# Substitutions in a nanobody against a BrnT family toxin

The target is a BrnT family toxin from Alphaproteobacteria. Its site consists mainly of strands and loops, where hydrophobic side chains lie among charged ones.

Target sequence: MDLEYDEEKRQRTLRERGLNFSDATKVFDSLEIELVDDRFDYGEVRIISFGQIDDRPVAIVWTPRGTHRRRIISMRYVHEREIEARKRALD

Starting nanobody: QVQLVESGGGSVQAGGSLRLSCAASGRTSSIYLSAWFRQAPGKERENVAVIRSGDGRTYYAESVKGRFTISRDNAKNTVYLQMNSLKPEDTAVYYCAAFPKDVIVIRGDRPIGYWGQGTQVTVSS

Predicted starting complex, target first:
Amino acid sequence: MDLEYDEEKRQRTLRERGLNFSDATKVFDSLEIELVDDRFDYGEVRIISFGQIDDRPVAIVWTPRGTHRRRIISMRYVHEREIEARKRALD
Amino acid sequence: QVQLVESGGGSVQAGGSLRLSCAASGRTSSIYLSAWFRQAPGKERENVAVIRSGDGRTYYAESVKGRFTISRDNAKNTVYLQMNSLKPEDTAVYYCAAFPKDVIVIRGDRPIGYWGQGTQVTVSS
């Protein structure tokens, strides 16, 4: 898979949260839930994916740029409660 | 499976209009979002407009707001992009895309959504 991102935002997220956008493949390889993120009017298609990095839950917000190309917008650690709440809302 | 076919591209002078069409076939009831993207030579592909199938809610990139309108004809399973006040900067290959809401979780590098082959739009000054 191909990843793209704003390099300045990657560096800031790595510094402030300890998460590197280039490690997004670890989350997709451990994917637990994925859904269209329409909580706000982003002006673009946005998707949120939940998986793990080193056994810690992580959420990625991203946008498609092709069949196999993902633009990473944000990454954050999450609590398992958030993943469970999202699963219940999908019914 | 969903198949998407774009049409309506072509050449037009600046200030002109074009209407793109995206005809969907196959399991079209699975489509949650439909969108138009564009890619100019040497640039990254960008989202231009989005329409949600259920309620018709629309979103636009700032660069096209007020000039482009996305719409859907439910009877024809066709999504349109009306492009008005075209500028040379709008020159690109335009792709239609469709995204289901209910995605079977597949780990690793899976295909993302359904995409058409693209239609060229050229705007000359």

Nothing here is measured in a laboratory: structures and binding effects alike are computed. Numbering runs sequentially along each chain, without an antibody scheme. Each variant is built from and compared with the parent, the best binder so far.

## R to K at position 52, D to N at position 109

What do conservative substitutions in CDR2 and CDR3 do together?

Prediction: The variant ranks far lower. In the parent, R52 forms a salt bridge with target D38, while D109 pairs with target R70 and hydrogen-bonds to target M1 and H68. Shortening one charged side chain and neutralizing the other may disturb these links, but the variant cannot be reliably placed.

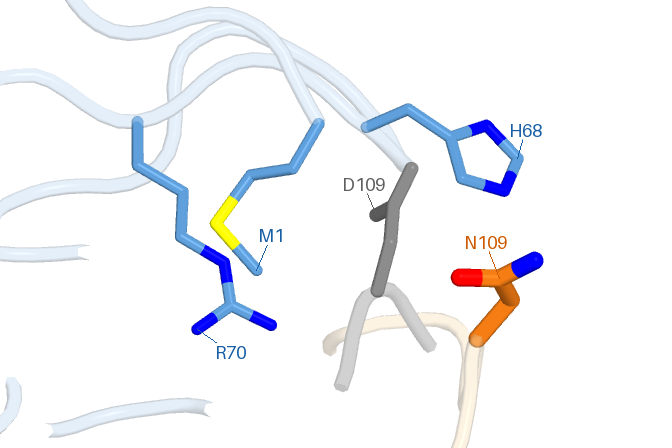
D to N at position 109, with the old side chain gray, the new one orange, and target M1, H68 and R70 blue. These views use one predicted model apiece and draw its polar contacts as dashes; the text counts only contacts that most of the models share.

## R to F at position 110

How does an aromatic ring fare in place of this CDR3 arginine?

Prediction: It scores far below the parent, with no dependable binding geometry. Binder R110 hydrogen-bonds to target R70 through its backbone, so that contact does not explain why the side chain matters.

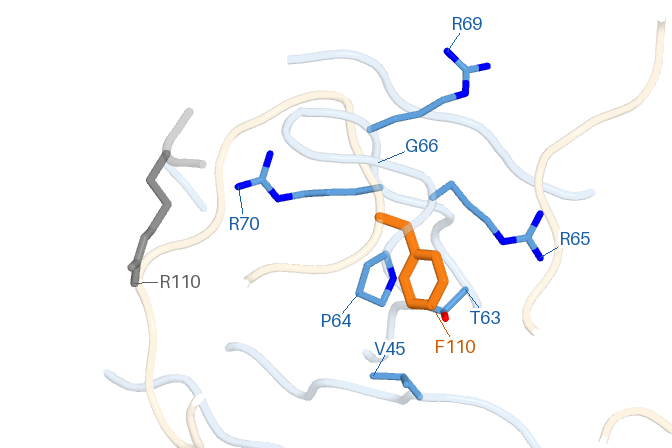
R to F at position 110, laid onto the parent's pose near target P64, R65 and R70.

## P to Y at position 111

What if the neighboring proline becomes tyrosine?

Prediction: A much weaker binder is expected. The parent's P111 rests against target H68, whereas the variant's placement is uncertain. Proline restricts the backbone and may help shape CDR3.

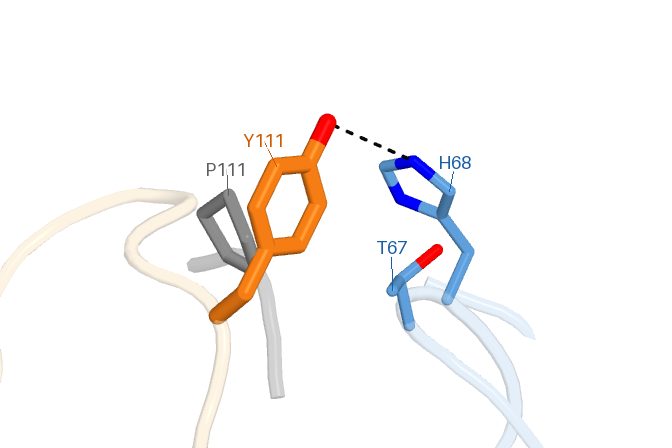
P to Y at position 111, beside target T67 and H68.

## R to G at position 107, D to N at position 109

What follows from removing opposite charges from CDR3?

Prediction: The variant ranks lower. Binder R107 lies along target D29, S30 and L31, and binder D109 pairs with target R70. No trustworthy structure shows what replaces these contacts, and neither substitution can be blamed alone.

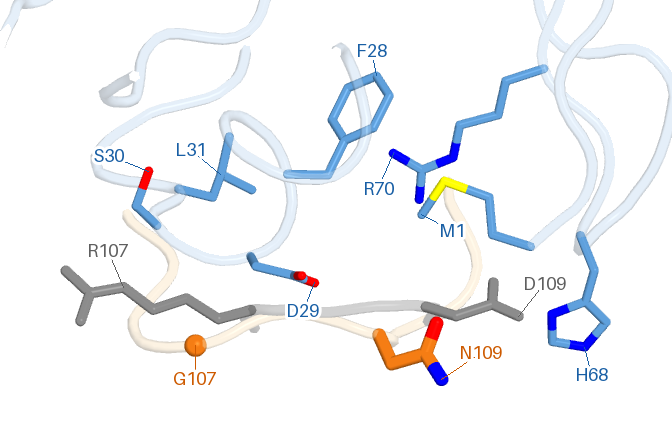
R to G at position 107 and D to N at position 109, near target D29, S30, L31, H68 and R70.

## D to I at position 102

Does a hydrophobic side chain suit this CDR3 position?

Prediction: The variant is predicted to bind better and becomes the parent. D102 has no lasting partner, but I102 meets L90 on a target helix, and binder K101 gains a salt bridge with target D38. Isoleucine probably covers a nonpolar surface that aspartate suits poorly.

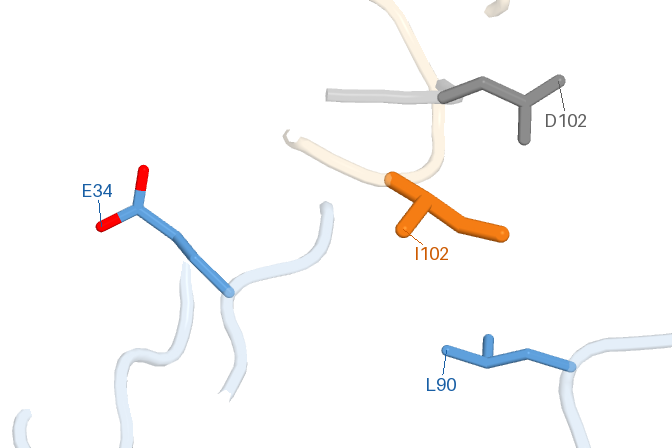
D to I at position 102, with target E34 and L90.

## P to G at position 100

What does a more flexible backbone do here in CDR3?

Prediction: The ranking is about level, and the parent stays. Proline and glycine each only graze target V36. Salt bridges from binder E44 to target R65 and from binder K101 to target D38 disappear at little apparent cost.

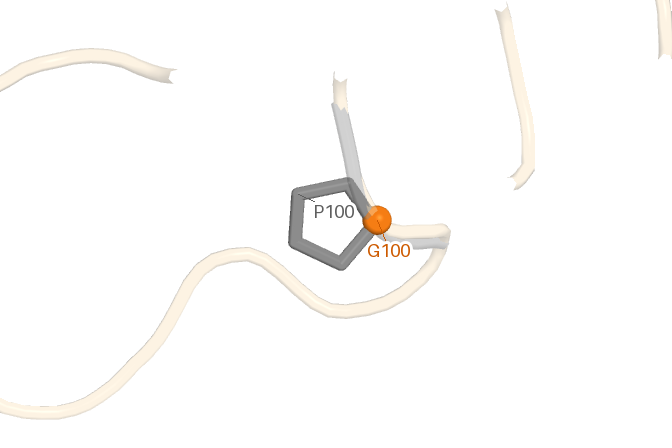
P to G at position 100, with no target residue close enough to draw.

## V to P at position 105, R to S at position 107

How does CDR3 respond to a proline and a small polar residue?

Prediction: This variant scores above the parent, and both substitutions carry forward. P105 keeps valine's contact with target L31, while S107 gives up arginine's hold on target D29 through L31. Binder G108 and D109 also release target F28 and M1, respectively. These losses do not explain the gain; a more favorable loop shape is possible, but neither substitution is isolated.

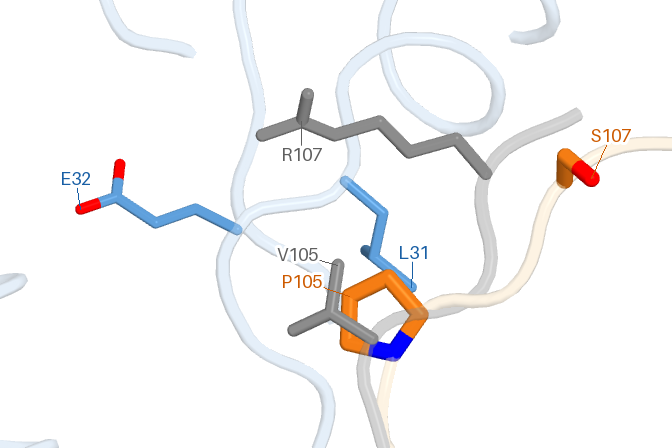
V to P at position 105 and R to S at position 107, with the old binder laid onto the new pose near target L31 and E32.

## D to Q at position 109

Does the charge at this CDR3 position matter in the new parent?

Prediction: The predicted effect is neutral, so D109 stays. Neither it nor glutamine now engages the target steadily, which may explain the tolerance. A new salt bridge from binder R110 to target E34 brings no evident advantage.

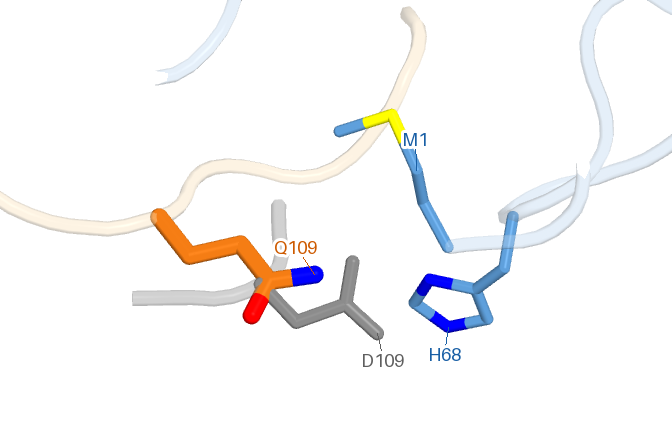
D to Q at position 109, with target M1 and H68.

## Y to R at position 59, P to S at position 100

What comes of combining arginine in CDR2 with serine in CDR3?

Prediction: Binding is predicted to be worse. Like tyrosine, R59 lies against target D41 and G43, and S100 still only brushes target V36. Binder R110 gains a salt bridge with target E34. The contacts leave the decline unexplained, though arginine may fit less snugly than the ring.

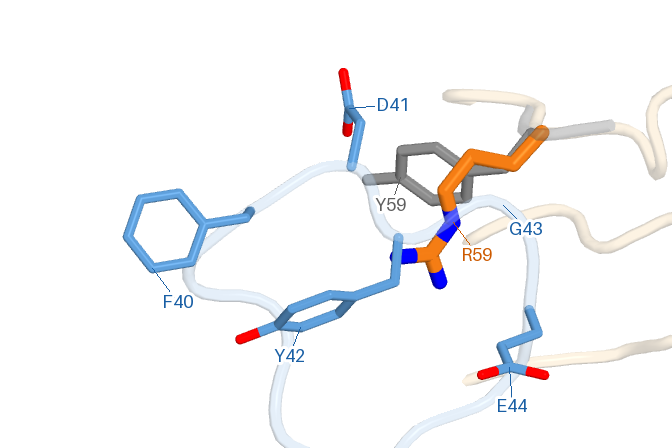
Y to R at position 59, beside target F40 through E44.

## Y to E at position 32, L to G at position 33

What happens when CDR1 receives an acid and a glycine?

Prediction: The variant ranks far lower and has no credible placement. In the parent, Y32 contacts target V36 and hydrogen-bonds to target D38, while L33 covers target V36 and V45. Glutamate could repel the aspartate, and glycine removes nonpolar bulk; either may contribute.

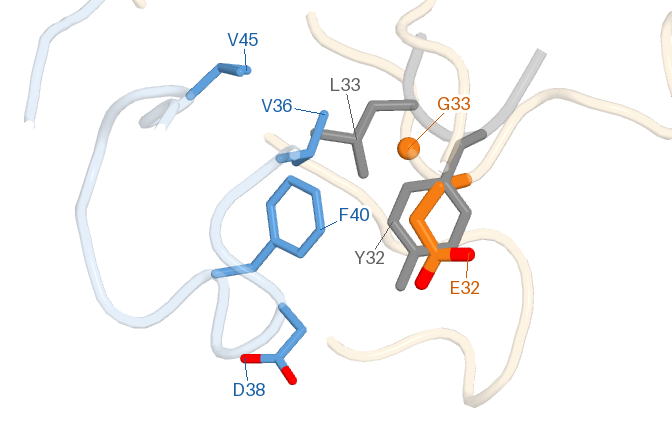
Y to E at position 32 and L to G at position 33, with target V36, D38, F40 and V45.

## G to A at position 113

What difference does a methyl group make near the end of CDR3?

Prediction: A stronger binder is expected, and it becomes the parent. Neither residue holds the target directly, but contacts shift elsewhere. Binder F99 reaches target I47, binder E44 meets target R69, and binder R45 forms a backbone hydrogen bond with target R65. Meanwhile, binder I112 leaves target P64, T67 and H68. Alanine may act indirectly by limiting the loop's conformations.

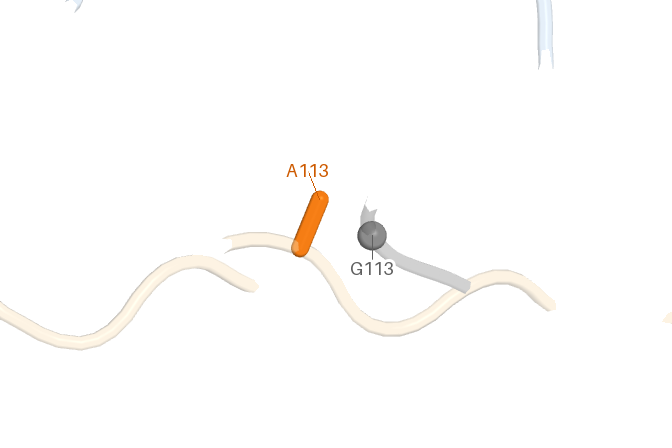
G to A at position 113, with no target residue near enough to show.

## I to G at position 106

What does removing this CDR3 side chain do?

Prediction: The variant scores about the same and is not adopted. Neither isoleucine nor glycine has a stable target partner here. Contacts from binder E44 to target R69 and from binder V50 to target E44 lapse without a clear penalty.

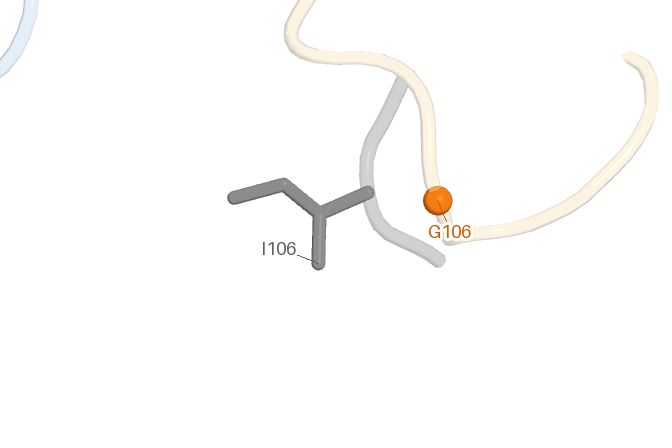
I to G at position 106, with no target residue within drawing distance.

## Y to K at position 59

How does lysine compare with tyrosine in CDR2?

Prediction: The predicted effect is strongly negative. Binder Y59 lies against target D41 and G43, while the lysine variant finds no reliable pose. A positive charge might seem attractive near aspartate, but this target loop appears to prefer a broad, flat ring.

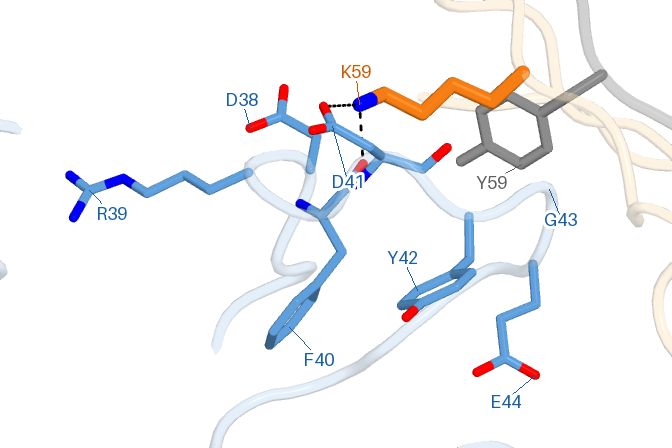
Y to K at position 59, beside target D38 through E44.

## F to H at position 99, K to H at position 101

What if histidine occupies both of these CDR3 positions?

Prediction: The variant scores far below the parent, and its placement is unresolved. Binder F99 sits against target V45, I47 and P64; binder K101 bonds backbone to backbone with target V36 and pairs with target D38. Histidine is more polar than phenylalanine and usually uncharged, so packing, charge pairing or both may suffer.

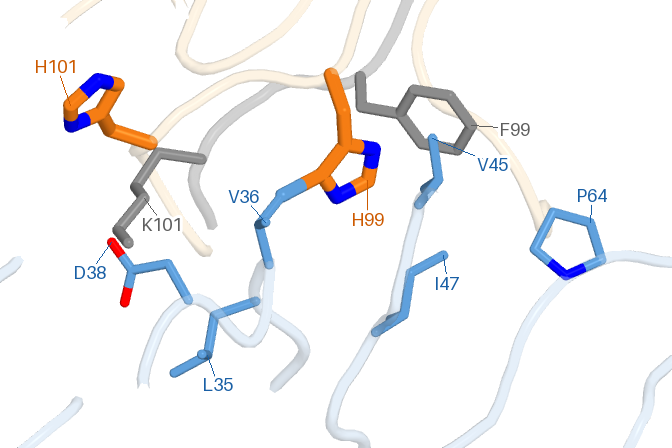
F to H at position 99 and K to H at position 101, with target V36, D38, V45, I47 and P64.

## Y to F at position 59, I to S at position 104

What results when CDR2 loses a hydroxyl and CDR3 gains one?

Prediction: Binding is predicted to be much worse. F59 retains tyrosine's contacts with target D41 and G43. However, I104 nestles against target I33 and L90, whereas S104 merely skims target E32 through E34. Binder I102 also loses target I33, and framework links to target R65 and R69 drop away. Lost hydrophobic packing seems the likelier cause, though the substitutions are not separated.

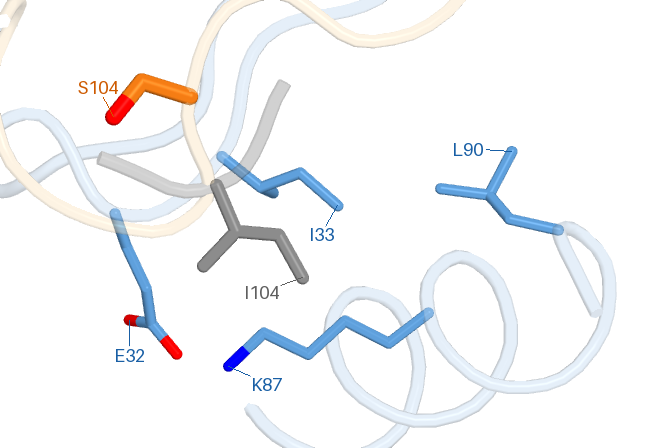
I to S at position 104, with target E32, I33, K87 and L90.

## L to N at position 33

How does a polar side chain of similar size fare in CDR1?

Prediction: It ranks far lower, without a convincing bound arrangement. Binder L33 covers target V36 and V45, whose side chains offer an amide no hydrogen-bonding partner. Nonpolar character probably matters here.

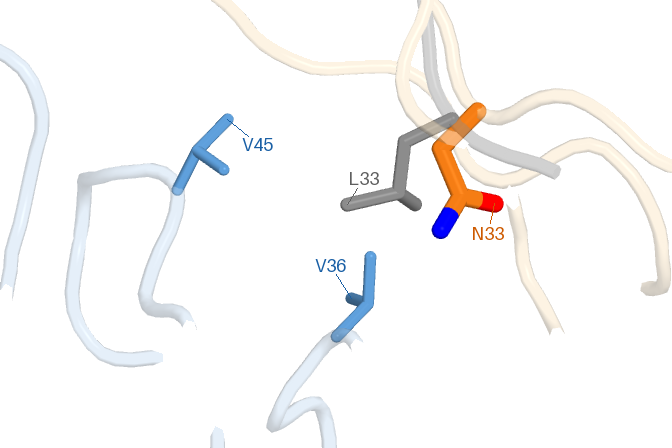
L to N at position 33, laid onto the parent's pose beside target V36 and V45.

## Y to M at position 32, Y to K at position 59

What if flexible chains replace these CDR1 and CDR2 rings?

Prediction: The variant is expected to be a far weaker binder. The parent's Y32 engages target V36 and D38, and its Y59 meets target D41 and G43; the new contacts cannot be assigned with confidence. Lysine at position 59 already fares badly alone, so methionine's effect remains unknown.

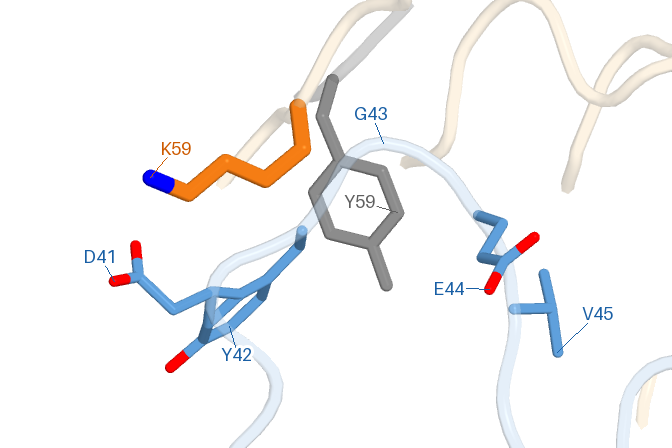
Y to K at position 59, with target D41 through V45.

## L to I at position 33

Does the branching of this CDR1 side chain matter?

Prediction: The variant ranks alongside the parent, which is retained. Isoleucine keeps leucine's contact with target V36 but loses target V45. Compared with asparagine, this suggests that hydrophobicity matters more than exact shape.

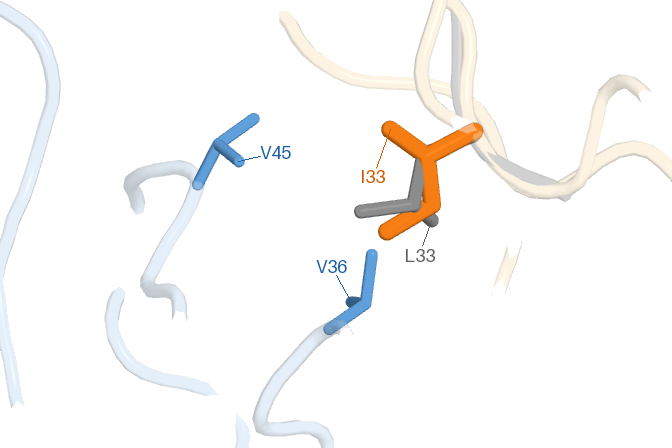
L to I at position 33, with target V36 and V45.

## The final design and what the target wants

The best design carries D to I at position 102, V to P at position 105, R to S at position 107 and G to A at position 113. It ranks far higher than the start, and its interface is predicted with moderate confidence.

Final sequence: QVQLVESGGGSVQAGGSLRLSCAASGRTSSIYLSAWFRQAPGKERENVAVIRSGDGRTYYAESVKGRFTISRDNAKNTVYLQMNSLKPEDTAVYYCAAFPKIVIPISGDRPIAYWGQGTQVTVSS

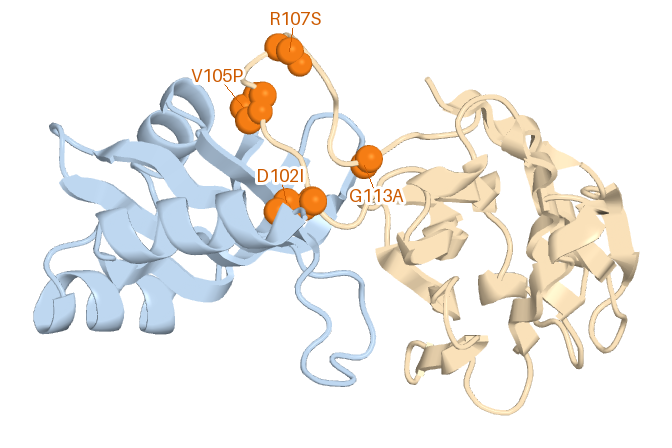
The final complex, with the target pale blue, the binder pale orange and side chains that differ from the start as orange spheres.

The predictions favor a CDR3 that runs along a target strand, with binder K101 and V103 making backbone hydrogen bonds to target V36 and E34. Around that pairing they favor hydrophobic side chains: binder I102 and I104 against target I33 and L90, binder F99 against target V45, I47 and P64, and leucine or isoleucine at position 33 against target V36.

At the target's acidic loop, the favored design meets D38 with binder Y32, R52 and K101, and lays binder Y59 over target D41 and G43. It also keeps its own P105 with S107, and A113, perhaps for loop shape.

The predictions argue against a polar residue at position 33, lysine at position 59 and, at least in the starting loop, aromatic replacements at positions 110 and 111. Paired substitutions suggest, less firmly, avoiding polar side chains at positions 99 and 104. Extra salt bridges do not reliably raise the ranking, so covering the target's nonpolar patches appears to be the better guide.